Minibinder edits against a thioredoxin peroxidase

The target is a thioredoxin peroxidase from Enterobacteriaceae, a member of a family of enzymes that reduce peroxides. The binder is a helical miniprotein of 90 residues.

Target sequence: MVLVTRQAPDFTAAAVLGNGEIVEKFNFKQHTNGKPTVLFFWPMDFTFVCPSELIAFDKRYEEFQKRGVEVVGVSFDSEFVHNAWRNTPVDQGGIGPVKYAMVADIKREIQKAYGIEHPDEGVALRGSFLIDANAWYATRWLTTCRWP

Starting binder: HLRKRLLRRLIREIKKHAGRIPGFENYPFAGDVYYILSLNPDDLSEEEAEEKIQEAFRVAANLSQVLPDDPEFDEEAVDFILEYIDIKRQ

Backbone model:
């Protein structure tokens, strides 16, 4: 259930970076380069119910940078859907151009590896993991956005 | 010291948000919430406080699954993550 004191699974998938660049081969371990990382999951882009956590992470992105901590987000949506969401204004159900990378877990391999897949729905639960170079932590501060 | 302060704040927020859930006492995790609310951080060593912070985060996660949407709760959650990072860095 919880990944506390376990090694964080590595992965490679497509992603949209904080600068808006779409990359076909985003590798998690290479991107974080040994830095502590918050890896967080949400069920689906464009649900219109759950953008507030993504916005909260973006609003505080510089505070993570000051601490030498990377922020990476994941859902099963494609990099193109992530990009569209980033280009949609908040008052229209978007998240705006968030400064962290958004990874496309299309094959659902990442959410399975992290044990955060909803048992019945094929999407990730909302959850955050704090990953440290010396030890791997799972902080399961799951903020609510009820899955339908 | 720092861990006790964080744990005290987590307990306060868990109490606040548990009070917003209709029928809370009937959820399977209600006992875990009551346990966290019973803690006195002043009685804990720093190591014990670390263990209880981990448990409190888990309890907050269970609450978040059944709470109504609350952008303020989401901002608080990210702020708690930042505070926990500061504690782990020392």
């Amino acid at each position: 259930m919880v990944l506390v004191t376990r090694q964080a699974p590595d992965f490679t998938a497509a992603a949209v970076l904080g600068n808006g660049e779409i990359v076909e081969k985003f590798n998690f371990k290479q991107h974080t380069n040994g830095k502590p990382t918050v890896l967080f999951f949400w069920p689906m882009d464009f649900t219109f119910v759950c953008p507030s956590e993504l916005i909260a992470f973006d609003k505080r992105y510089e505070e993570f940078q000051k601490r030498g901590v990377e922020v990476v987000g994941v859902s099963f949506d494609s990099e193109f859907v992530h990009n569209a969401w980033r280009n949609t204004p908040v008052d229209q159900g978007g998240i705006g151009p968030v400064k962290y990378a958004m990874v496309a877990d299309i094959k659902r391999e990442i959410q399975k590896a992290y044990g955060i897949e909803h048992p019945d729905e094929g999407v990730a639960l909302r959850g955050s993991f704090l990953i440290d170079a010396n030890a791997w932590y799972a902080t399961r501060w799951l903020t609510t956005c009820r899955w339908p | 010291h720092l861990r006790k302060r964080l744990l005290r704040r987590l307990i306060r927020e868990i109490k606040k948000h548990a009070g917003r859930i209709p029928g809370f006492e009937n959820y399977p995790f209600a006992g875990d919430v009551y346990y966290i609310l019973s803690l006195n951080p002043d009685d804990l060593s720093e190591e014990e406080a670390e263990e209880k912070i981990q448990e409190a985060f888990r309890v907050a996660a269970n609450l978040s699954q059944v709470l109504p949407d609350d952008p303020e709760f989401d901002e608080e959650a990210v702020d708690f993550i930042l505070e926990y990072i500061d504690i782990k860095r020392q």

The target site combines a helix running through Ser52, Phe57, Arg60, Phe64 and Arg67, strands carrying Leu130 and Trp141, and neighboring loops. The starting binder lays its fourth helix along the target helix and its third near Trp141. Nothing here is measured: the structures are predictions, and each effect comes from comparing computed interfaces. Each candidate is built on, and compared with, the best so far, called the working design.

1. Q65N/L82Q/Y84E/I85R. Binder Gln65 grazes the target loops, Leu82 packs against target Arg60, Glu63, Phe64 and Arg67, Tyr84 against Leu130, and Ile85 against Phe64, Arg67, Val69 and Leu130. Binding-wise, this variant is predicted to be severely impaired. No reliable pose emerges. Putting polar or charged groups on a largely greasy face probably costs too much desolvation, though no single edit can be blamed.

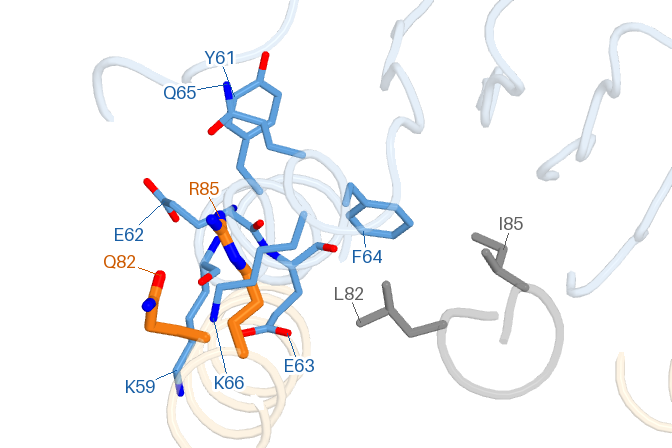
I85R and L82Q, laid onto the earlier design's pose near target Glu63 and Phe64, with old side chains gray, new ones orange and target residues blue. Each close-up shows one of several predicted models, with close polar atoms joined by dashes; the description keeps to bonds found in a majority of the models.

2. R58Y/Q65N/L67Q/L82W. Binder Arg58 has no stable partner, Gln65 and Leu67 brush target Thr144, and Leu82 sits against the target helix. The thing to know about this set is that it greatly weakens the predicted interaction. Again the binder finds no convincing placement. Tryptophan may be too bulky for leucine's spot, but the other edits could contribute.

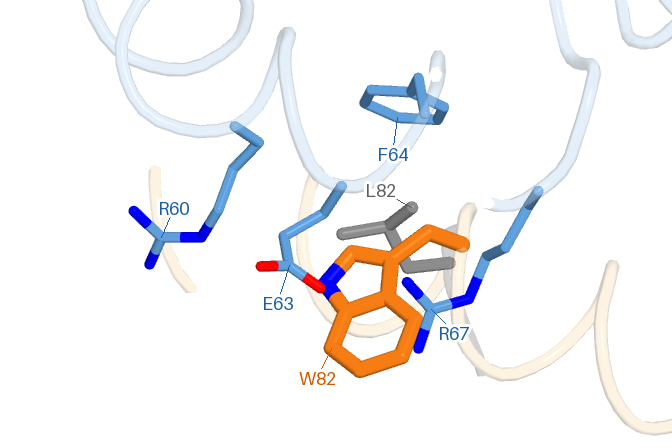
L82W beside target Arg60, Glu63, Phe64 and Arg67.

3. R58M/I85D. Binder Arg58 is unengaged, while Ile85 covers the patch formed by target Phe64, Val69 and Leu130. Applied to the working design, the pair strongly disfavors binding in the model. Met58 only grazes target Arg140, and Asp85 trades its packing for a salt bridge to Arg67. The pose shifts, and binder Glu75 loses target Arg60. The new ion pair seems poor compensation for the hydrophobic contact.

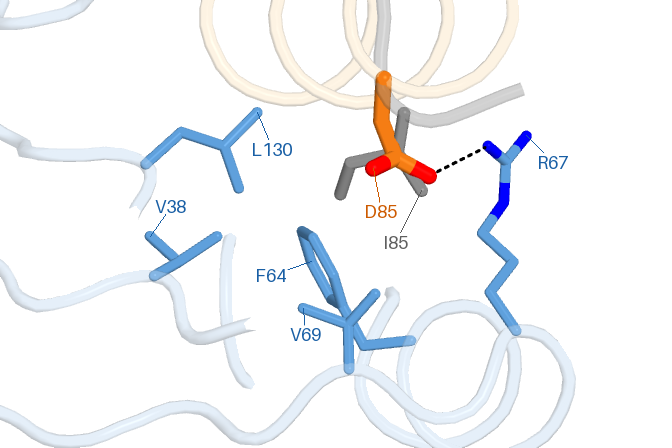
I85D among target Phe64, Arg67, Val69 and Leu130.

4. D69I/L82F. Binder Asp69 lightly touches target Val49, Thr144 and Cys145, and Leu82 lies between Arg60 and Arg67. As for these edits, the binder is expected to end up binding worse. Ile69 packs on target Val49 and Cys145, and Phe82 keeps leucine's partners, but binder Glu75 and Ile85 stop packing on those arginines. The ring may crowd its neighbors.

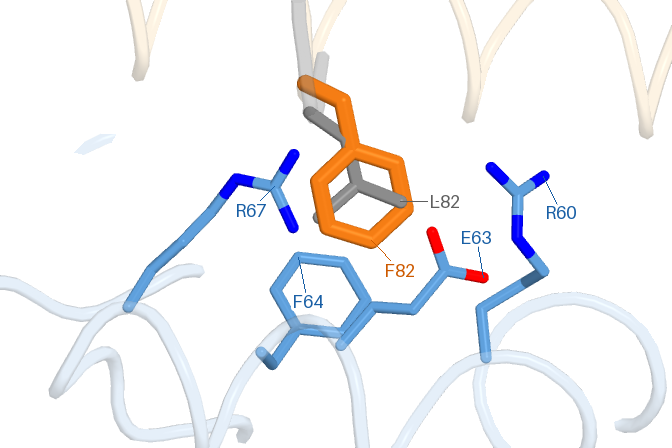
L82F against target Arg60, Glu63, Phe64 and Arg67.

5. R58N/D74S/A77Y/R89Q. Binder Arg58 is free, Asp74 contacts target Ser52 and Glu53 and pairs with Arg126, Ala77 packs on Trp141, and Arg89 lies against Arg67. Predicted binding improves, and this becomes the working design. In a shifted pose, Asn58 skims the target's Trp141 strand, Ser74 packs on Ser52, Tyr77 on Glu53, and Gln89 hydrogen-bonds to the Arg67 backbone. Relief of the repulsion between arginines plausibly helps, but the credit belongs to the set.

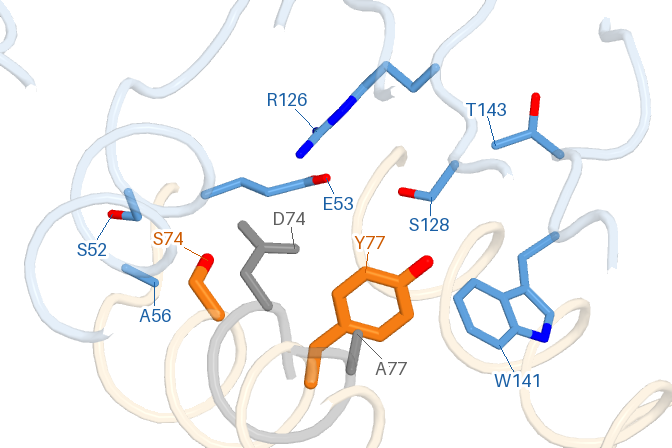
D74S and A77Y near target Ser52, Glu53, Arg126 and Trp141.

6. P68A. Binder Pro68 sits in the loop before the fourth helix, without a steady partner. Note that this edit improves predicted affinity, so it is carried forward. Ala68 comes lightly against target Cys50 through Glu53 and Arg126, and binder Asp69 now bonds to Ser52 through its backbone instead of its side chain. Removing the proline ring probably lets the loop settle closer.

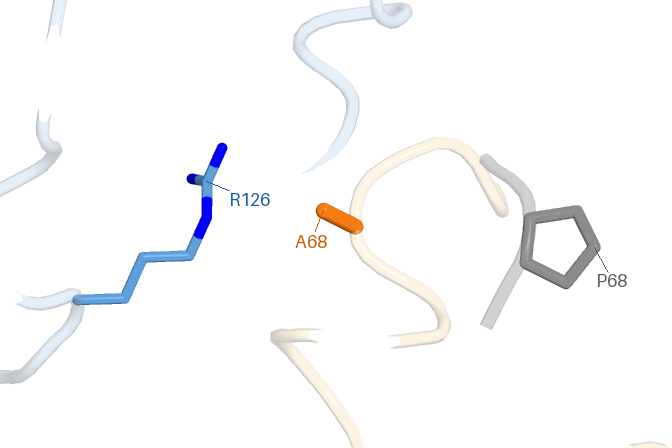
P68A near target Arg126, with the earlier binder laid onto the candidate's pose.

7. V66H. Binder Val66, late in the third helix, packs on target Trp147. Binding-wise, the modelled variant is impaired. His66 finds no lasting partner, and binder Gln54 loses its hydrogen bond to target Trp141. The larger, more polar imidazole apparently cannot reproduce valine's compact contact.

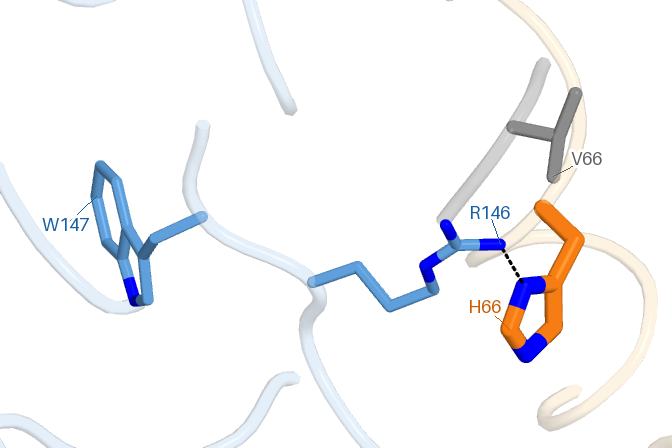
V66H near target Arg146 and Trp147.

8. V66A/A68M/S74Y/L82A. Binder Val66 touches target Trp147, Ala68 and Ser74 lie by Ser52 and Glu53, and Leu82 rests on the Phe64 helix. What matters here is that the predicted interaction is far weaker. No trustworthy pose remains. The set trims packing side chains while enlarging small ones close to the target, and either could be damaging.

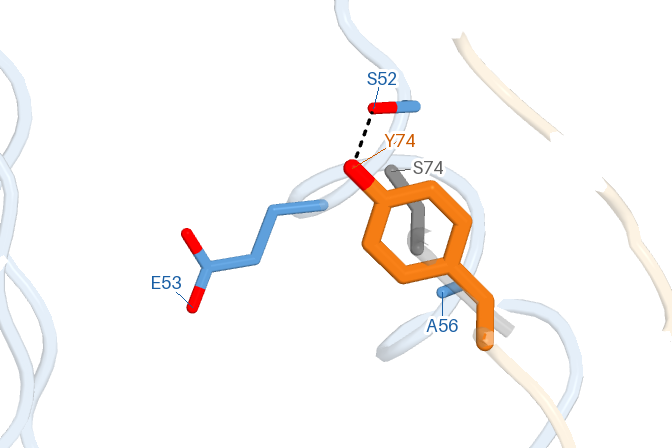
S74Y beside target Ser52, Glu53 and Ala56.

9. S74V/E75D. Binder Ser74 packs on target Ser52 and hydrogen-bonds to the Glu53 backbone, while Glu75 pairs with Lys59 and Arg60. Applied to the working design, these edits are predicted to disfavor binding. Asp75 keeps the salt bridges, whereas Val74 packs on Ser52 and Glu53 without the hydrogen bond. That makes the lost hydroxyl the likelier cause.

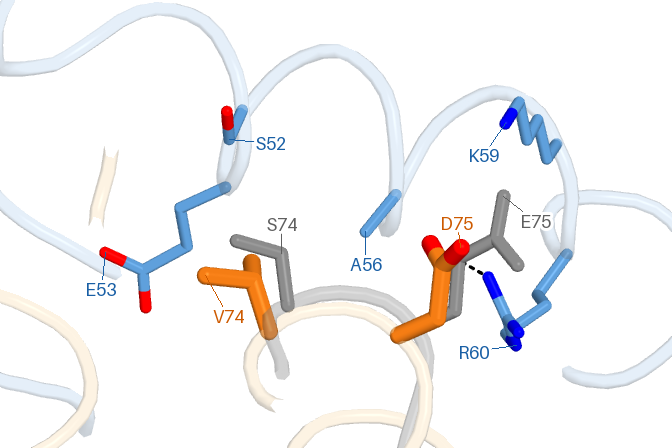
E75D and S74V along target Ser52, Glu53, Lys59 and Arg60.

10. Y27W/I85L. Binder Tyr27, in a loop, packs on target Trp147, and Ile85 occupies the patch by Phe64 and Arg67. With this pair, the binder ends up binding much worse in the model. Trp27 disengages, Leu85 keeps the hydrophobic partners but loses Arg67, and binder Glu75 parts from target Arg60. Shape may matter as much as hydrophobicity, though the effects cannot be separated.

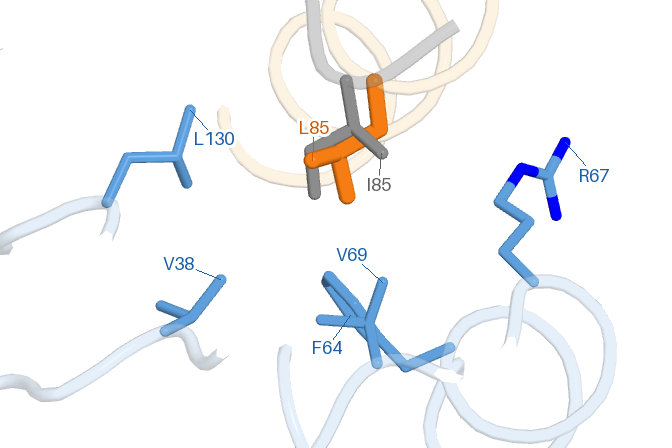
I85L among target Phe64, Arg67, Val69 and Leu130.

11. P28M/Q89S. Binder Pro28 packs on target Trp147, and Gln89 hydrogen-bonds to the Arg67 backbone. Computed binding deteriorates. Neither new side chain holds a contact, and binder Ile85 also slips off target Arg67. Serine is probably too short to reach the backbone, and methionine may loosen a loop that proline held in place.

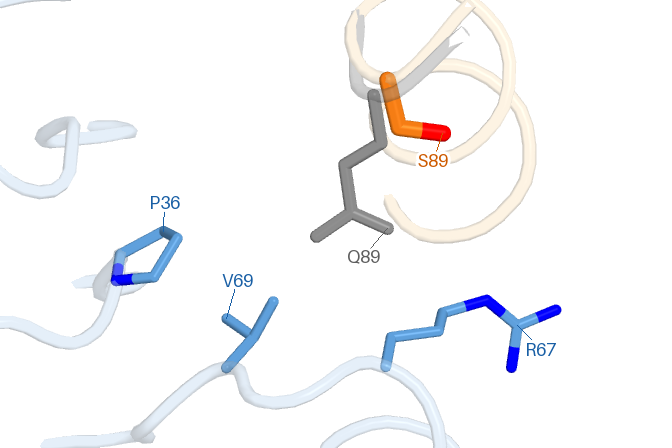
Q89S near target Pro36, Arg67 and Val69.

12. E75D. Binder Glu75 forms salt bridges with target Lys59 and Arg60. On its own, this edit leaves predicted affinity about as it is, and the working design stands. Asp75 keeps those bridges, so the charge seems to matter more than chain length. This also points to S74V as the liability in candidate 9.

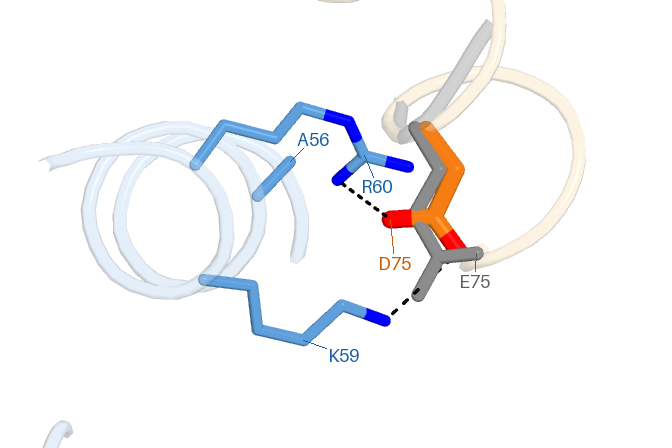
E75D facing target Ala56, Lys59 and Arg60.

13. N62P/S74N. Binder Asn62 hydrogen-bonds to target Thr143 and Thr144, and Ser74 to the Glu53 backbone. Binding-wise, this candidate is predicted to be impaired. Pro62 merely packs on target Cys145, while Asn74 bonds to Ser52 and Arg126. Proline is the natural suspect, since it removes the polar side chain and can distort the third helix, but it is not tested alone.

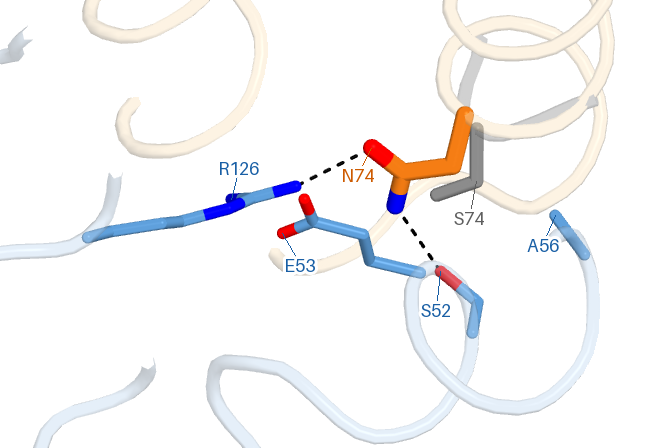
S74N among target Ser52, Glu53, Ala56 and Arg126.

14. V78W. Binder Val78 nestles among target Ala56, Phe57, Arg60 and Phe64. The thing to know about V78W is that it weakens the modelled interaction. Trp78 misses Phe64, the pose shifts, and binder Asp69 and Ser74 lose their hold on target Ser52. The hollow appears too small for an indole.

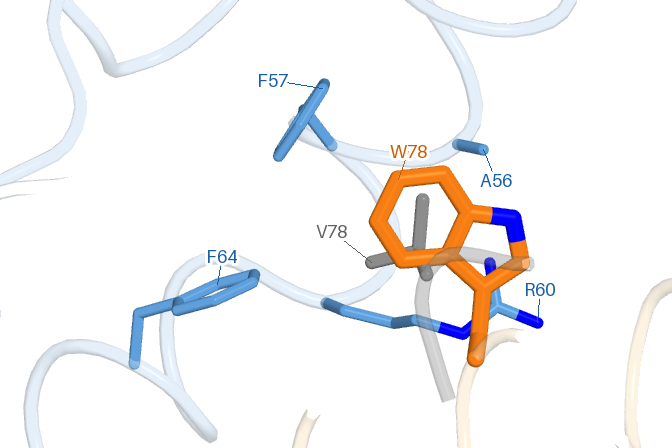
V78W against target Ala56, Phe57, Arg60 and Phe64.

15. L82D. Binder Leu82 packs on target Glu63 and Phe64 and the flanking Arg60 and Arg67. Applied to the working design, this edit heavily disfavors predicted binding. Asp82 makes salt bridges to both arginines, yet binder Glu75 loses its own to Arg60. Despite the positive charges nearby, the spot seems to want a nonpolar side chain against Phe64 and the arginines' aliphatic stems.

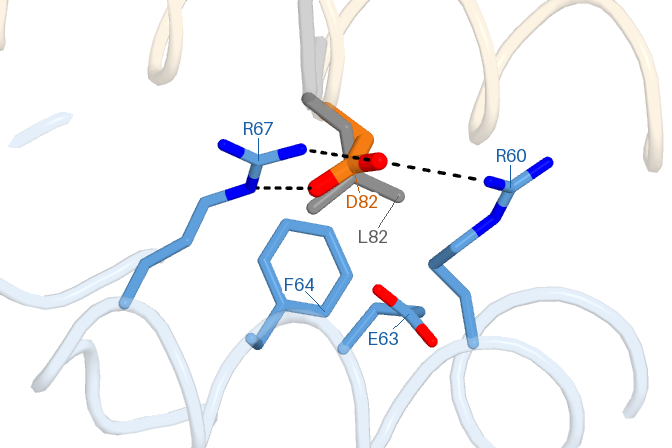
L82D among target Arg60, Glu63, Phe64 and Arg67.

16. Q65N/I81M. Binder Gln65 now packs on target Arg126, Thr143 and Trp147, and Ile81 on Phe57, Phe64 and Trp141. As for this pair, the binder is expected to bind about as well as before, and it is not adopted. Asn65 hydrogen-bonds to target Arg126 and the Cys145 backbone, while Met81 retains Phe57 and Trp141. Both edits may be tolerated, or one may offset the other.

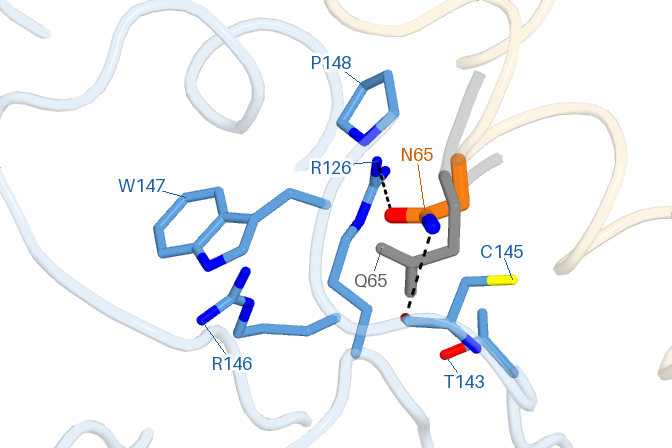
Q65N near target Arg126, Thr143, Cys145 and Trp147.

17. I81A. Binder Ile81 spans the aromatic cluster of target Phe57, Phe64 and Trp141. Predicted binding deteriorates after this edit. Ala81 reaches only Trp141, and binder Gln54 and Glu75 lose their links to target Trp141 and Arg60, respectively. A methyl group probably underfills a space that isoleucine or methionine can occupy.

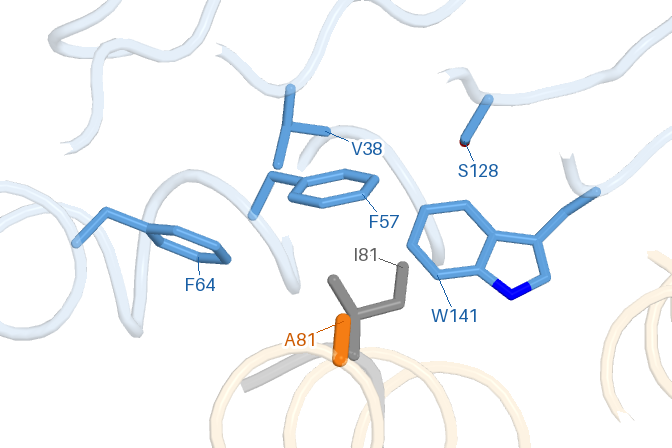
I81A among target Phe57, Phe64 and Trp141.

18. D69M/P71Y/E75W/L82Y. Binder Asp69 touches target Cys50 and Ser52, Pro71 grazes Ser52, Glu75 pairs with Lys59 and Arg60, and Leu82 packs by Phe64. Together these edits greatly weaken predicted affinity. Met69 moves to target Val49, Tyr71 and Trp75 find no steady partners, and Tyr82 keeps leucine's contacts. Binder Glu76 takes over the salt bridges, so the added bulk and lost contacts at Ser52 may matter more than charge.

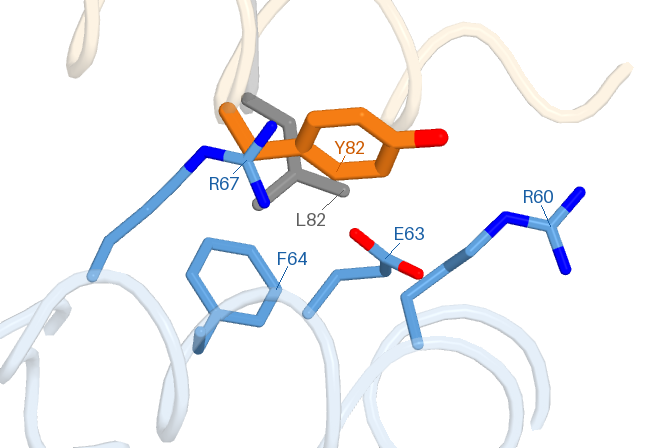
L82Y beside target Arg60, Glu63, Phe64 and Arg67.

19. E13H/K88L. Neither binder Glu13, in the first helix, nor Lys88, in the fourth, has a stable target contact in the working design. Binding-wise, the variant is predicted to be improved, and both edits are kept. His13 stays unengaged, and Leu88 just reaches target Leu130 and Ala138. Elsewhere, binder Gln65 and Ala68 gain hydrogen bonds to the backbone of target Arg126 and Glu53, respectively. Leucine may extend the hydrophobic face, but such light contact does not really explain the gain.

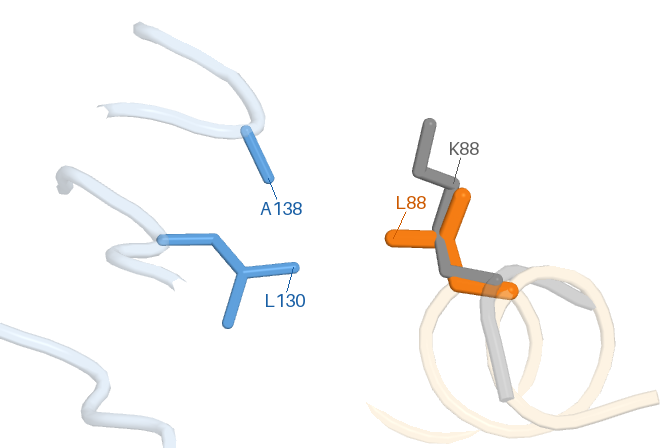
K88L near target Leu130 and Ala138.

Candidate 19 is the best overall, carrying E13H/R58N/P68A/D74S/A77Y/K88L/R89Q. Its interface is confidently modelled, and its predicted binding is far better than that of the starting binder.

Final binder: HLRKRLLRRLIRHIKKHAGRIPGFENYPFAGDVYYILSLNPDDLSEEEAEEKIQEAFNVAANLSQVLADDPEFSEEYVDFILEYIDILQQ

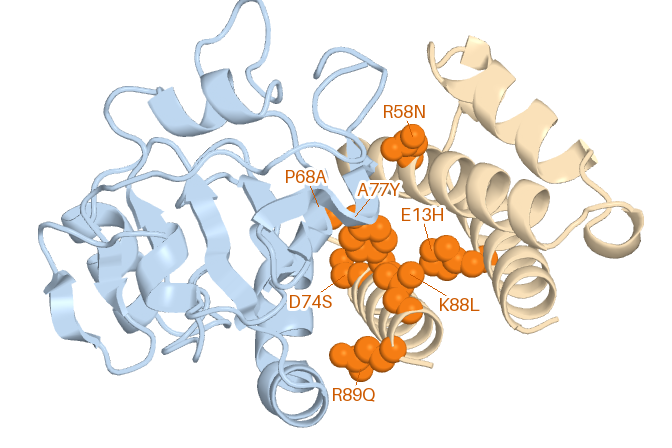
The final complex, with the target pale blue, the binder pale orange and the side chains that differ from the start as orange spheres.

For this target, the predictions favor a closely fitted aliphatic face on the fourth helix. Binder Val78, Ile81, Leu82 and Ile85 cover the surface around target Phe57, Phe64, Leu130 and Trp141. Position 78 prefers valine to tryptophan, and 81 needs more bulk than alanine. Every candidate that replaces Leu82 or Ile85 fares worse, although only L82D is tested alone.

Around that core, the models favor an acid at binder position 75 for target Lys59 and Arg60, a small serine at 74, and alanine over proline at 68, where the loop meets the target at Ser52 and Glu53. Binder Asn62 supplies hydrogen bonds to target Thr143 and Thr144, valine beats histidine at 66, and a neutral glutamine at 89 reaches the backbone of target Arg67. The things to avoid are large rings in snug positions, shrinking the core side chains, and giving up hydrophobic packing to gain a salt bridge with the target's arginines.